The starting design was a nanobody (VHH) modelled against a bacterial VOC domain-containing protein, with all three CDRs and part of its framework facing the target. Every structure and binding effect described here was predicted by computation, and none is an experimental finding.

Target sequence: MKVIGIDHVQLAMPHGGEYEAREFFVDVLGMEEIRKPAHLAINGGCWFTSGNAHIHCGVEHDFMPAQRAHPALLVDDLPSLVTKLEENGYPFTPGKPLDGYRRGDVSDPFGNRIELMQKV

Starting nanobody: QVQLVESGGALVQPGGSLRLSCAASGFTFPIFSMRWYRQAPGKEREWVAGMRVANGRTSYEDSVKGRFTISRDDARNTVYLQMNSLKPEDTAVYYCNVISKRNYWGQGTQVTVSS

Computed backbone of the complex, before any changes:
């Protein structure tokens, strides 16, 4: 018996953060929002997908942005995405070298750390 | 020492206007978002409006769209809520909320809309 993959990653956001999450994950990162089942939608939040990547943004009443915990998202063209991030007010911090990748970090609208990586 | 100081709450007649201010000071970590919430008696605190600091994008709860406007003074980390066409249903304590290293809250300012 073994773990065979990641189904999704849950991120926290403050109550009422859905517009800001959509701006970041859909408009800037190029993901698509998918509809939550109606019985889950009553709790707020929003779900995003792109290929095999699934991000769930959930409301947390005493929200604090995570300081170290983060997803690492694979992207197809990191230099171009970095330009788009910076044009939209999301500063990018280049990461330490990792063989076979370009990478670095951005903060989502709520201060959560998001790592972005491109396989090279 | 982080401080959030709200001001501008008052008693006003229906149809009137108020401008709320929230001055944010003492932040040594970036501010990501500045927001307004309100809490009517016997109800849960609800989100009203928000602004992303980095690009100035705004968003509003449906019942206040077109009546309320969030804005800021970039130089001073001060956020405003201009409230027009006020209704008795807008009566609440209004809270400033700032997202930075932590989720910070002000002490609130009372808005009362009554004849």
């Amino acid at each position: 018996m073994k773990v065979i993959g990641i189904d999704h990653v849950q991120l926290a956001m403050p109550h009422g953060g859905e517009y800001e999450a959509r701006e970041f994950f859909v408009d800037v990162l190029g993901m698509e929002e998918i509809r939550k089942p109606a019985h889950l939608a009553i709790n707020g939040g929003c779900w995003f997908t792109s290929g095999n990547a699934h991000i769930h943004c959930g409301v947390e009443h005493d929200f604090m942005p995570a300081q170290r915990a983060h997803p690492a998202l694979l992207v197809d063209d990191l230099p171009s995405l970095v330009t788009k991030l910076e044009e939209n007010g999301y500063p990018f911090t280049p990461g330490k070298p990792l063989d076979g990748y370009r990478r670095g970090d951005v903060s989502d609208p709520f201060g959560n750390r998001i790592e972005l990586m491109q396989k090279v | 020492q982080v401080q959030l100081v709200e001001s501008g709450g008052a008693l006003v007649q229906p149809g009137g206007s108020l401008r709320l201010s929230c001055a944010a000071s003492g932040f040594t970590f970036p501010i990501f978002s500045m927001r307004w919430y309100r809490q009517a008696p016997g109800k849960e605190r609800e989100w009203v409006a928000g602004m992303r600091v980095a690009n100035g994008r705004t968003s509003y709860e449906d019942s206040v769209k077109g009546r309320f406007t969030i804005s800021r003074d970039d130089a001073r980390n001060t956020v405003y809520l201009q409230m027009n066409s006020l209704k008795p249903e807008d009566t609440a304590v209004y809270y400033c909320n700032v997202i930075s290293k932590r989720n910070y809250w002000g002490q609130g300012t009372q808005v009362t809309v009554s004849s």

Residues are numbered sequentially along each chain, not by an antibody scheme. In CDR1, Ser33 and Arg35 both engaged target Glu20, and Phe32 lay against target Ser107 and Gly111. Framework residues Tyr37 and Trp47 met the target loop at His15 and Gly16. CDR2 reached target Tyr19, Glu23, Asn88 and Tyr90, while CDR3 touched target Met64 and Phe110. Each round changed the incumbent, the best design up to that point, and was compared with it.

Round 1 introduced Phe32Tyr/Arg52Tyr/Arg57Lys, which was predicted to weaken binding. In the incumbent, Arg52 of CDR2 hydrogen-bonded to target Tyr90, and Arg57 formed a salt bridge with target Glu23. The variant could not be placed reliably, so its contacts were unknown. Losing two guanidinium groups may have loosened CDR2, but the three changes could not be separated, and the starting design was retained.

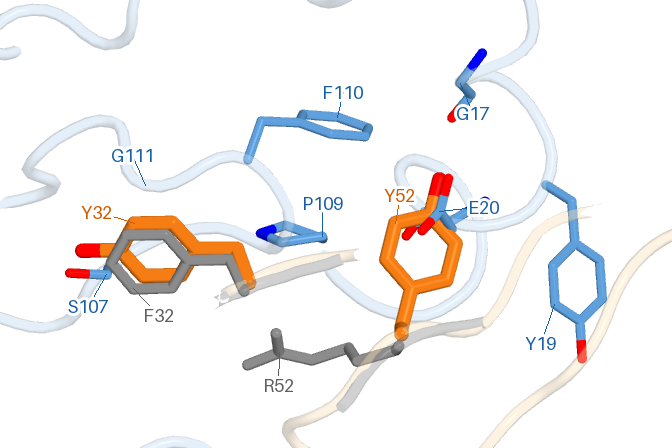
Arg52Tyr and Phe32Tyr laid onto the earlier pose near target Glu20, Ser107 and Gly111, with old side chains in gray, new ones in orange and target residues in blue. Each close-up shows one of several predicted models, with close polar atoms joined by dashes; a bond that most other predictions lack is treated as absent in the text.

Phe32Tyr alone, in round 2, was predicted to be tolerated, leaving binding about the same. The tyrosine ring rested against target Ser107 and Gly111 as the phenylalanine had, and its hydroxyl gained no hydrogen bond. Elsewhere, binder Asn103 came into contact with target Phe63. The change was not kept, but it suggested that the loss in round 1 involved the CDR2 changes.

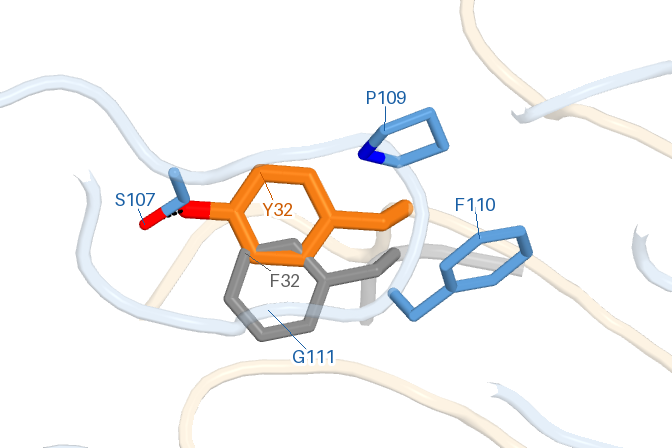
Phe32Tyr beside target Ser107, Pro109, Phe110 and Gly111.

In round 3, Arg35Glu/Ile99Leu/Asn103Glu was predicted to diminish binding and was discarded. Arg35 had lain against target Pro14, hydrogen-bonded to the His15 backbone and formed a salt bridge with Glu20. In CDR3, Ile99 had contacted target Phe110, and Asn103 had only grazed Phe63. No dependable pose emerged. Placing a carboxylate opposite Glu20 was the most obvious liability, although the other two changes may have contributed.

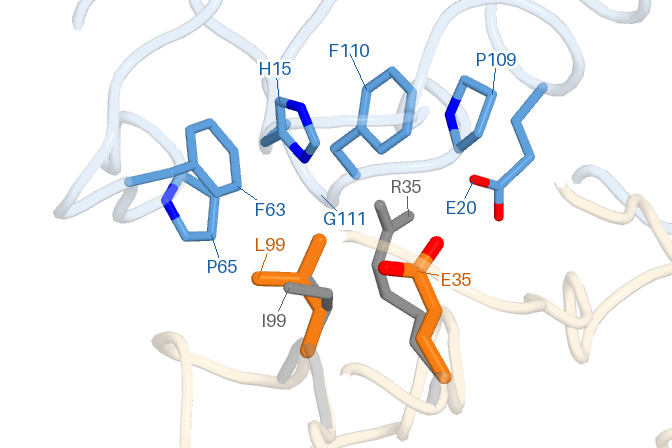
Arg35Glu and Ile99Leu laid onto the earlier pose near target His15, Glu20 and Phe110.

Round 4 tested Lys101Pro in CDR3, and the variant was predicted to bind more weakly. Lys101 had only brushed target Pro65, so lost contacts offered little explanation, and the variant's placement was uncertain. Proline restricts the backbone and removes an amide hydrogen, which may have disturbed the loop's shape. Lysine was retained.

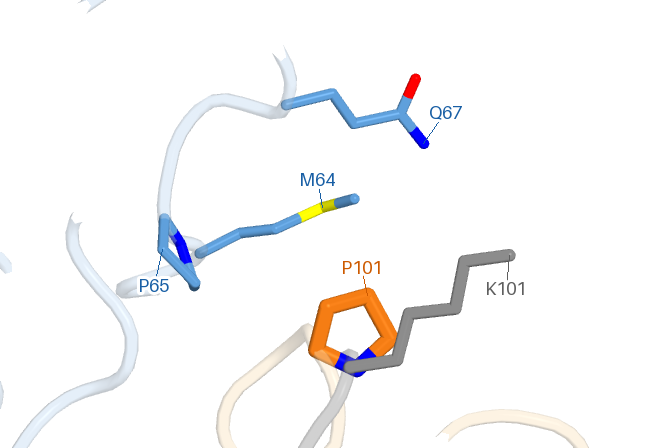
Lys101Pro near target Met64, Pro65 and Gln67.

Asn55Glu, the CDR2 change of round 5, was predicted to be damaging. Asn55 had hydrogen-bonded to the backbone of target Asn88, and the variant had no well-defined binding position. Glutamate is longer and cannot donate a hydrogen bond, so it was probably a poor substitute for the amide, especially with acidic target Glu23 nearby. The incumbent stood.

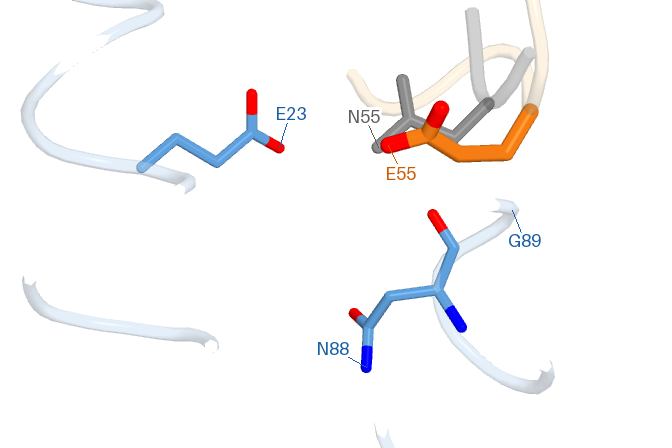
Asn55Glu near target Glu23, Asn88 and Gly89.

Round 6 combined Ser33Thr/Met34Leu/Ser59Phe and was predicted to strengthen binding. Thr33 kept the hydrogen bond to target Glu20 and added one to the Pro109 backbone. In CDR2, Ser59 had touched target Tyr19, whereas Phe59 lay across Glu20 and Glu23 on the same helix. Position 34 made no lasting target contact as either residue. Binder Arg52 also gained a salt bridge to Glu23, while Ile99 lost its contact with Phe110. The added hydrogen bond and the broader cover of the helix were both plausible causes, and all three changes entered the new incumbent.

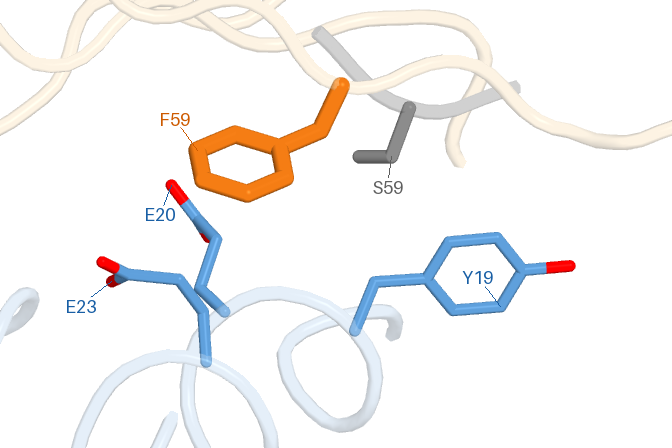
Ser59Phe beside target Tyr19, Glu20 and Glu23.

Arg52Tyr was tested by itself in round 7 and was predicted to weaken binding greatly. In this incumbent, Arg52 joined two parts of the target, forming a salt bridge with Glu23 and hydrogen bonds with Tyr90 and the Asn88 backbone. The variant could not be positioned with confidence. A neutral, rigid ring cannot reproduce that network, and in this background apparently nothing compensated. Arginine stayed.

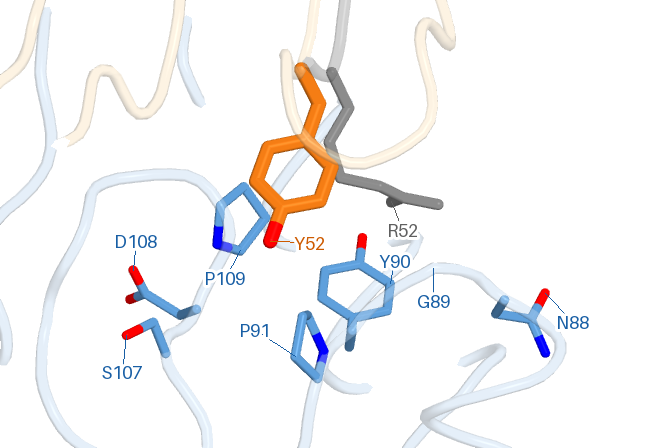
Arg52Tyr near target Asn88, Gly89, Tyr90 and Pro109.

Round 8 introduced Thr33Tyr/Asn55Tyr/Arg57Gly, with a large predicted loss of binding. The changes replaced the residues that bonded to target Glu20 and Pro109 (Thr33), Asn88 (Asn55) and Glu23 (Arg57), and no reliable pose remained. Bulky rings may have crowded sites that had held small polar groups, while glycine could offer no salt bridge. The variant was set aside without any one change being identified as the cause.

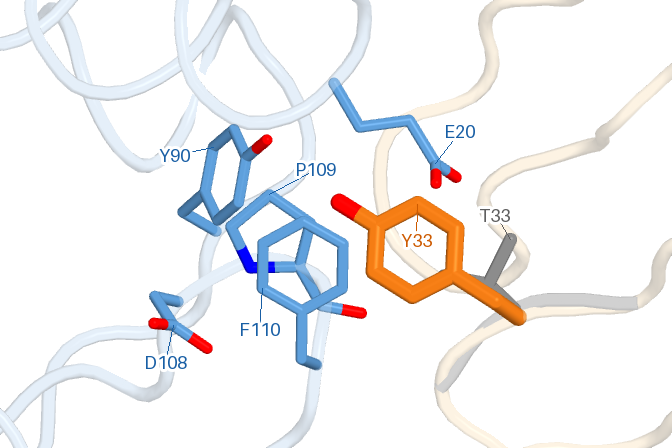
Thr33Tyr laid onto the earlier pose near target Glu20, Tyr90 and Pro109.

Much weaker binding was predicted for round 9, Thr33Ser/Phe59Ile/Asn103Gly, which was not kept. Serine had already bonded to target Glu20 in the starting design, though not to Pro109, and Asn103 had only skimmed the target loop from Asp62 to Met64. Isoleucine may have covered Glu20 and Glu23 less well than the flat ring of Phe59, but without a trustworthy pose this remained conjecture.

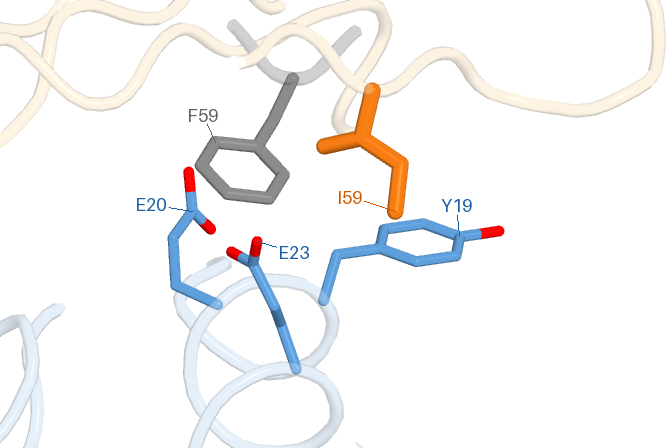
Phe59Ile beside target Tyr19, Glu20 and Glu23.

Arg35Lys, in round 10, was predicted to diminish binding sharply. Arg35 had formed a salt bridge with target Glu20 and rested against Phe110, and the lysine variant found no convincing placement. Because the positive charge was preserved, the result implied that charge alone was insufficient. Arginine, which was retained, reaches farther and has a flat head that can donate hydrogen bonds in several directions.

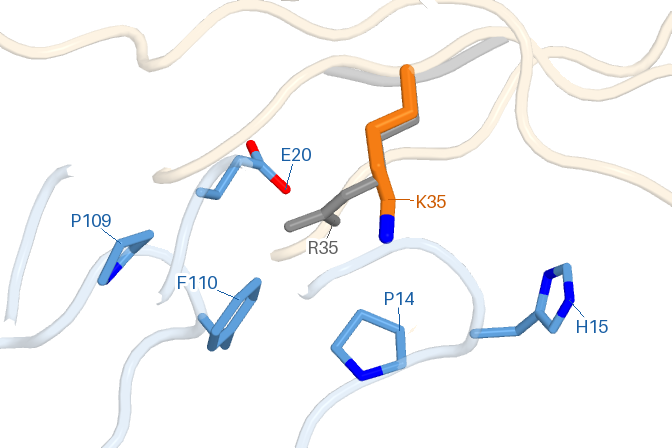
Arg35Lys laid onto the earlier pose near target His15, Glu20 and Phe110.

In round 11, the Phe32His variant was predicted to bind more tightly. The smaller, more polar ring gave up close contact with target Ser107 and Gly111, and only skirted the stretches from Gly89 to Pro91 and Ser107 to Pro109. Elsewhere, binder Arg35 gained a hydrogen bond to the target Pro109 backbone, framework Glu44 gained one to target His61, and Asn55 lost its bond to Asn88. The histidine's own contacts did not explain the gain, which may have come from a resettling of the interface. This variant became the incumbent.

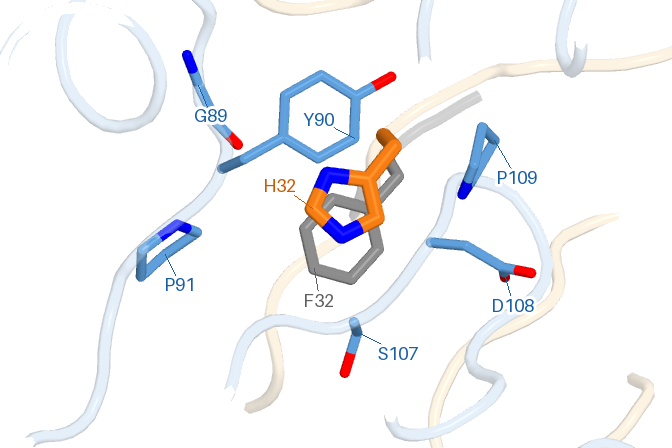
Phe32His near target Tyr90, Ser107 and Pro109, with the old binder laid onto the new pose.

Round 12 tested His32Tyr/Arg52Tyr/Val53Ala, which was predicted to be severely damaging. The pose shifted, with Tyr32 against target Gly111 and Tyr52 against Tyr90 and Pro109. Position 53 had no persistent target contact before or after. Arg52's bonds to target Glu23 and Asn88 disappeared, as did the hydrogen bonds from binder Thr33 to Glu20, Arg35 to Pro109 and Glu44 to His61. The new ring contacts apparently did not repay these losses, and the incumbent was unchanged.

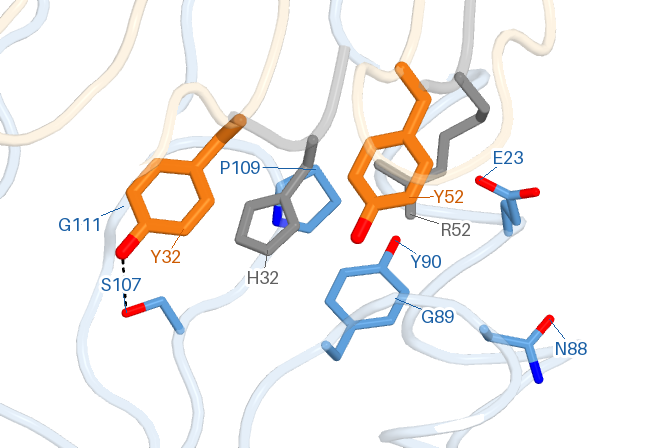
Arg52Tyr and His32Tyr near target Glu23, Tyr90, Pro109 and Gly111.

Ser100Pro in CDR3, the change of round 13, was predicted to weaken binding substantially. Serine had been in marginal contact with target Pro65, and proline was similarly marginal with Pro65 and Phe110, so the contacts did not account for the result. As at position 101, a backbone constraint that the loop accommodated poorly was a reasonable inference. The change was dropped.

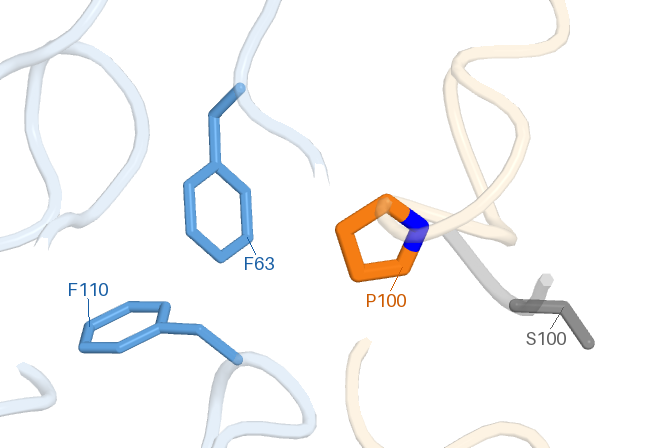
Ser100Pro near target Phe63 and Phe110, with the old binder laid onto the new pose.

Round 14 combined Arg52Tyr/Ser100Ala/Arg102Gly and was predicted to boost binding. Tyr52 gave up arginine's bonds to target Glu23 and Asn88 but lay against Tyr90 and Pro109 and, unlike in round 12, hydrogen-bonded to the Gly89 backbone. Ala100 stayed at the fringe of target Pro65, and Gly102 gave up most of the contact with Met64. Binder His32 settled against target Phe110 and Gly111, and Arg35 against Pro14, although the same hydrogen bonds from Thr33, Arg35 and Glu44 were lost as in round 12.

Tyrosine at 52 had appeared in weaker variants in rounds 1, 7 and 12, so its effect evidently depended on its surroundings. A less bulky, more flexible CDR3 may have let the nanobody seat itself in a way that suited the ring, but no variant isolated that effect. All three changes were carried forward.

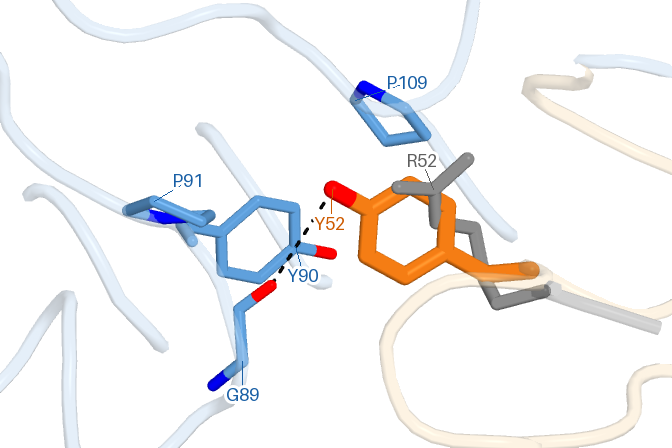
Arg52Tyr beside target Gly89, Tyr90 and Pro109, with the old binder laid onto the new pose.

With Asn55Val, in round 15, binding was predicted to be far weaker. Asn55 had regained its hydrogen bond to the target Asn88 backbone and also touched Gly89, whereas the valine variant could not be placed securely. Valine is similar in size but branched and nonpolar. Together with the glutamate result, this suggested a need for the small neutral amide, whether for bonding or for the shape of the CDR2 turn. Asparagine was kept.

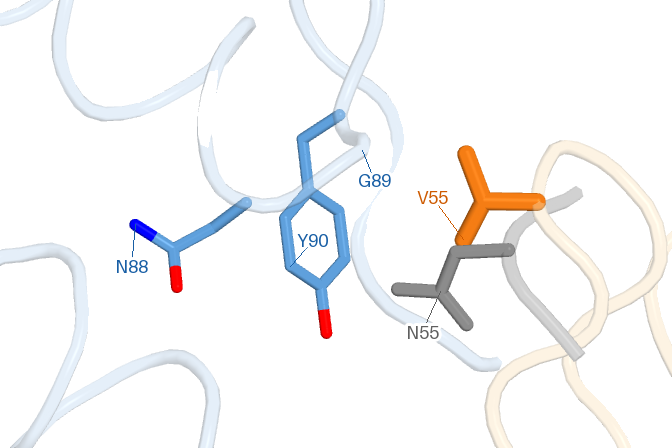
Asn55Val near target Asn88, Gly89 and Tyr90.

Round 16 introduced Phe29Glu/His32Tyr/Ala100Ser, which was predicted to be advantageous and became the incumbent. Position 29 in CDR1 made no sustained target contact as either residue. Tyr32 lay against target Phe110 and Gly111 as histidine had, and the restored Ser100 remained at the edge of Pro65. Binder Asn55 gained closer contact with target Asn88, and Ile99 with Pro14. The gain could not be assigned to one change, particularly as tyrosine at 32 had been neutral in round 2 and part of a weaker variant in round 12.

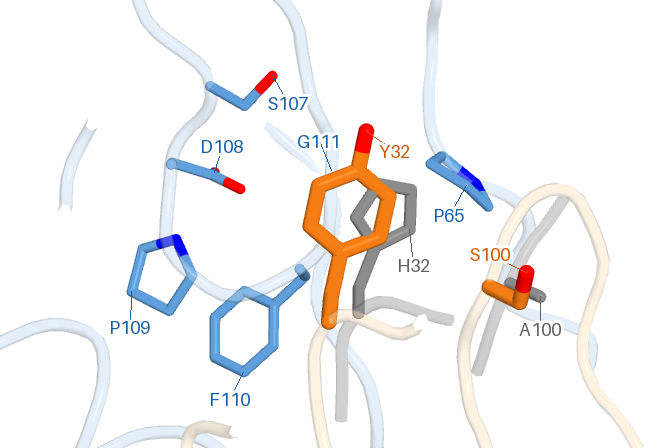
His32Tyr and Ala100Ser near target Pro65, Phe110 and Gly111.

The round 16 design was the best overall. It had a confidently modelled interface and was predicted to bind far more tightly than the starting design, from which it differed by Phe29Glu/Phe32Tyr/Ser33Thr/Met34Leu/Arg52Tyr/Ser59Phe/Arg102Gly.

Final nanobody: QVQLVESGGALVQPGGSLRLSCAASGFTEPIYTLRWYRQAPGKEREWVAGMYVANGRTFYEDSVKGRFTISRDDARNTVYLQMNSLKPEDTAVYYCNVISKGNYWGQGTQVTVSS

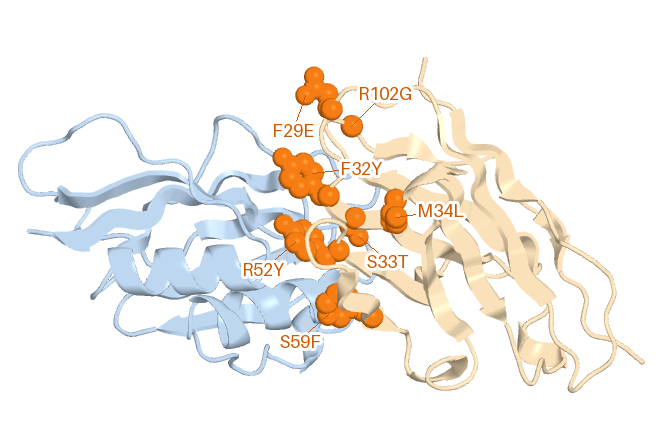
The whole final complex, with the target in pale blue, the binder in pale orange and side chains that differ from the start as orange spheres.

Taken together, the predictions favored a binder that met the target's acidic helix with arginines and covered the surrounding surface with rings. Binder Arg35 paired with target Glu20 and bonded to the His15 and Gly16 backbone, while Arg57 paired with Glu23 and bonded to Asn88. Phe59 covered target Tyr19, Glu20 and Glu23, and Asn55 supplied a small amide for the Asn88 backbone. Framework Tyr37 and Trp47, never varied, held the target's His15 loop, and Ile99 supplied a nonpolar contact with target Pro14 and Phe63. Position 32 accepted several aromatic side chains near target Gly111. Position 52 could use arginine to reach target Glu23 or tyrosine to lie against Tyr90 and Pro109, but tyrosine was favored only in designs that also carried Gly102.

The predictions disfavored lysine at binder position 35, glutamate or valine at 55, and proline at 100 or 101. Less certainly, because they were tested only in combinations, they also argued against an acid at 35, a large ring at 33 or 55, isoleucine at 59 and the loss of arginine at 57.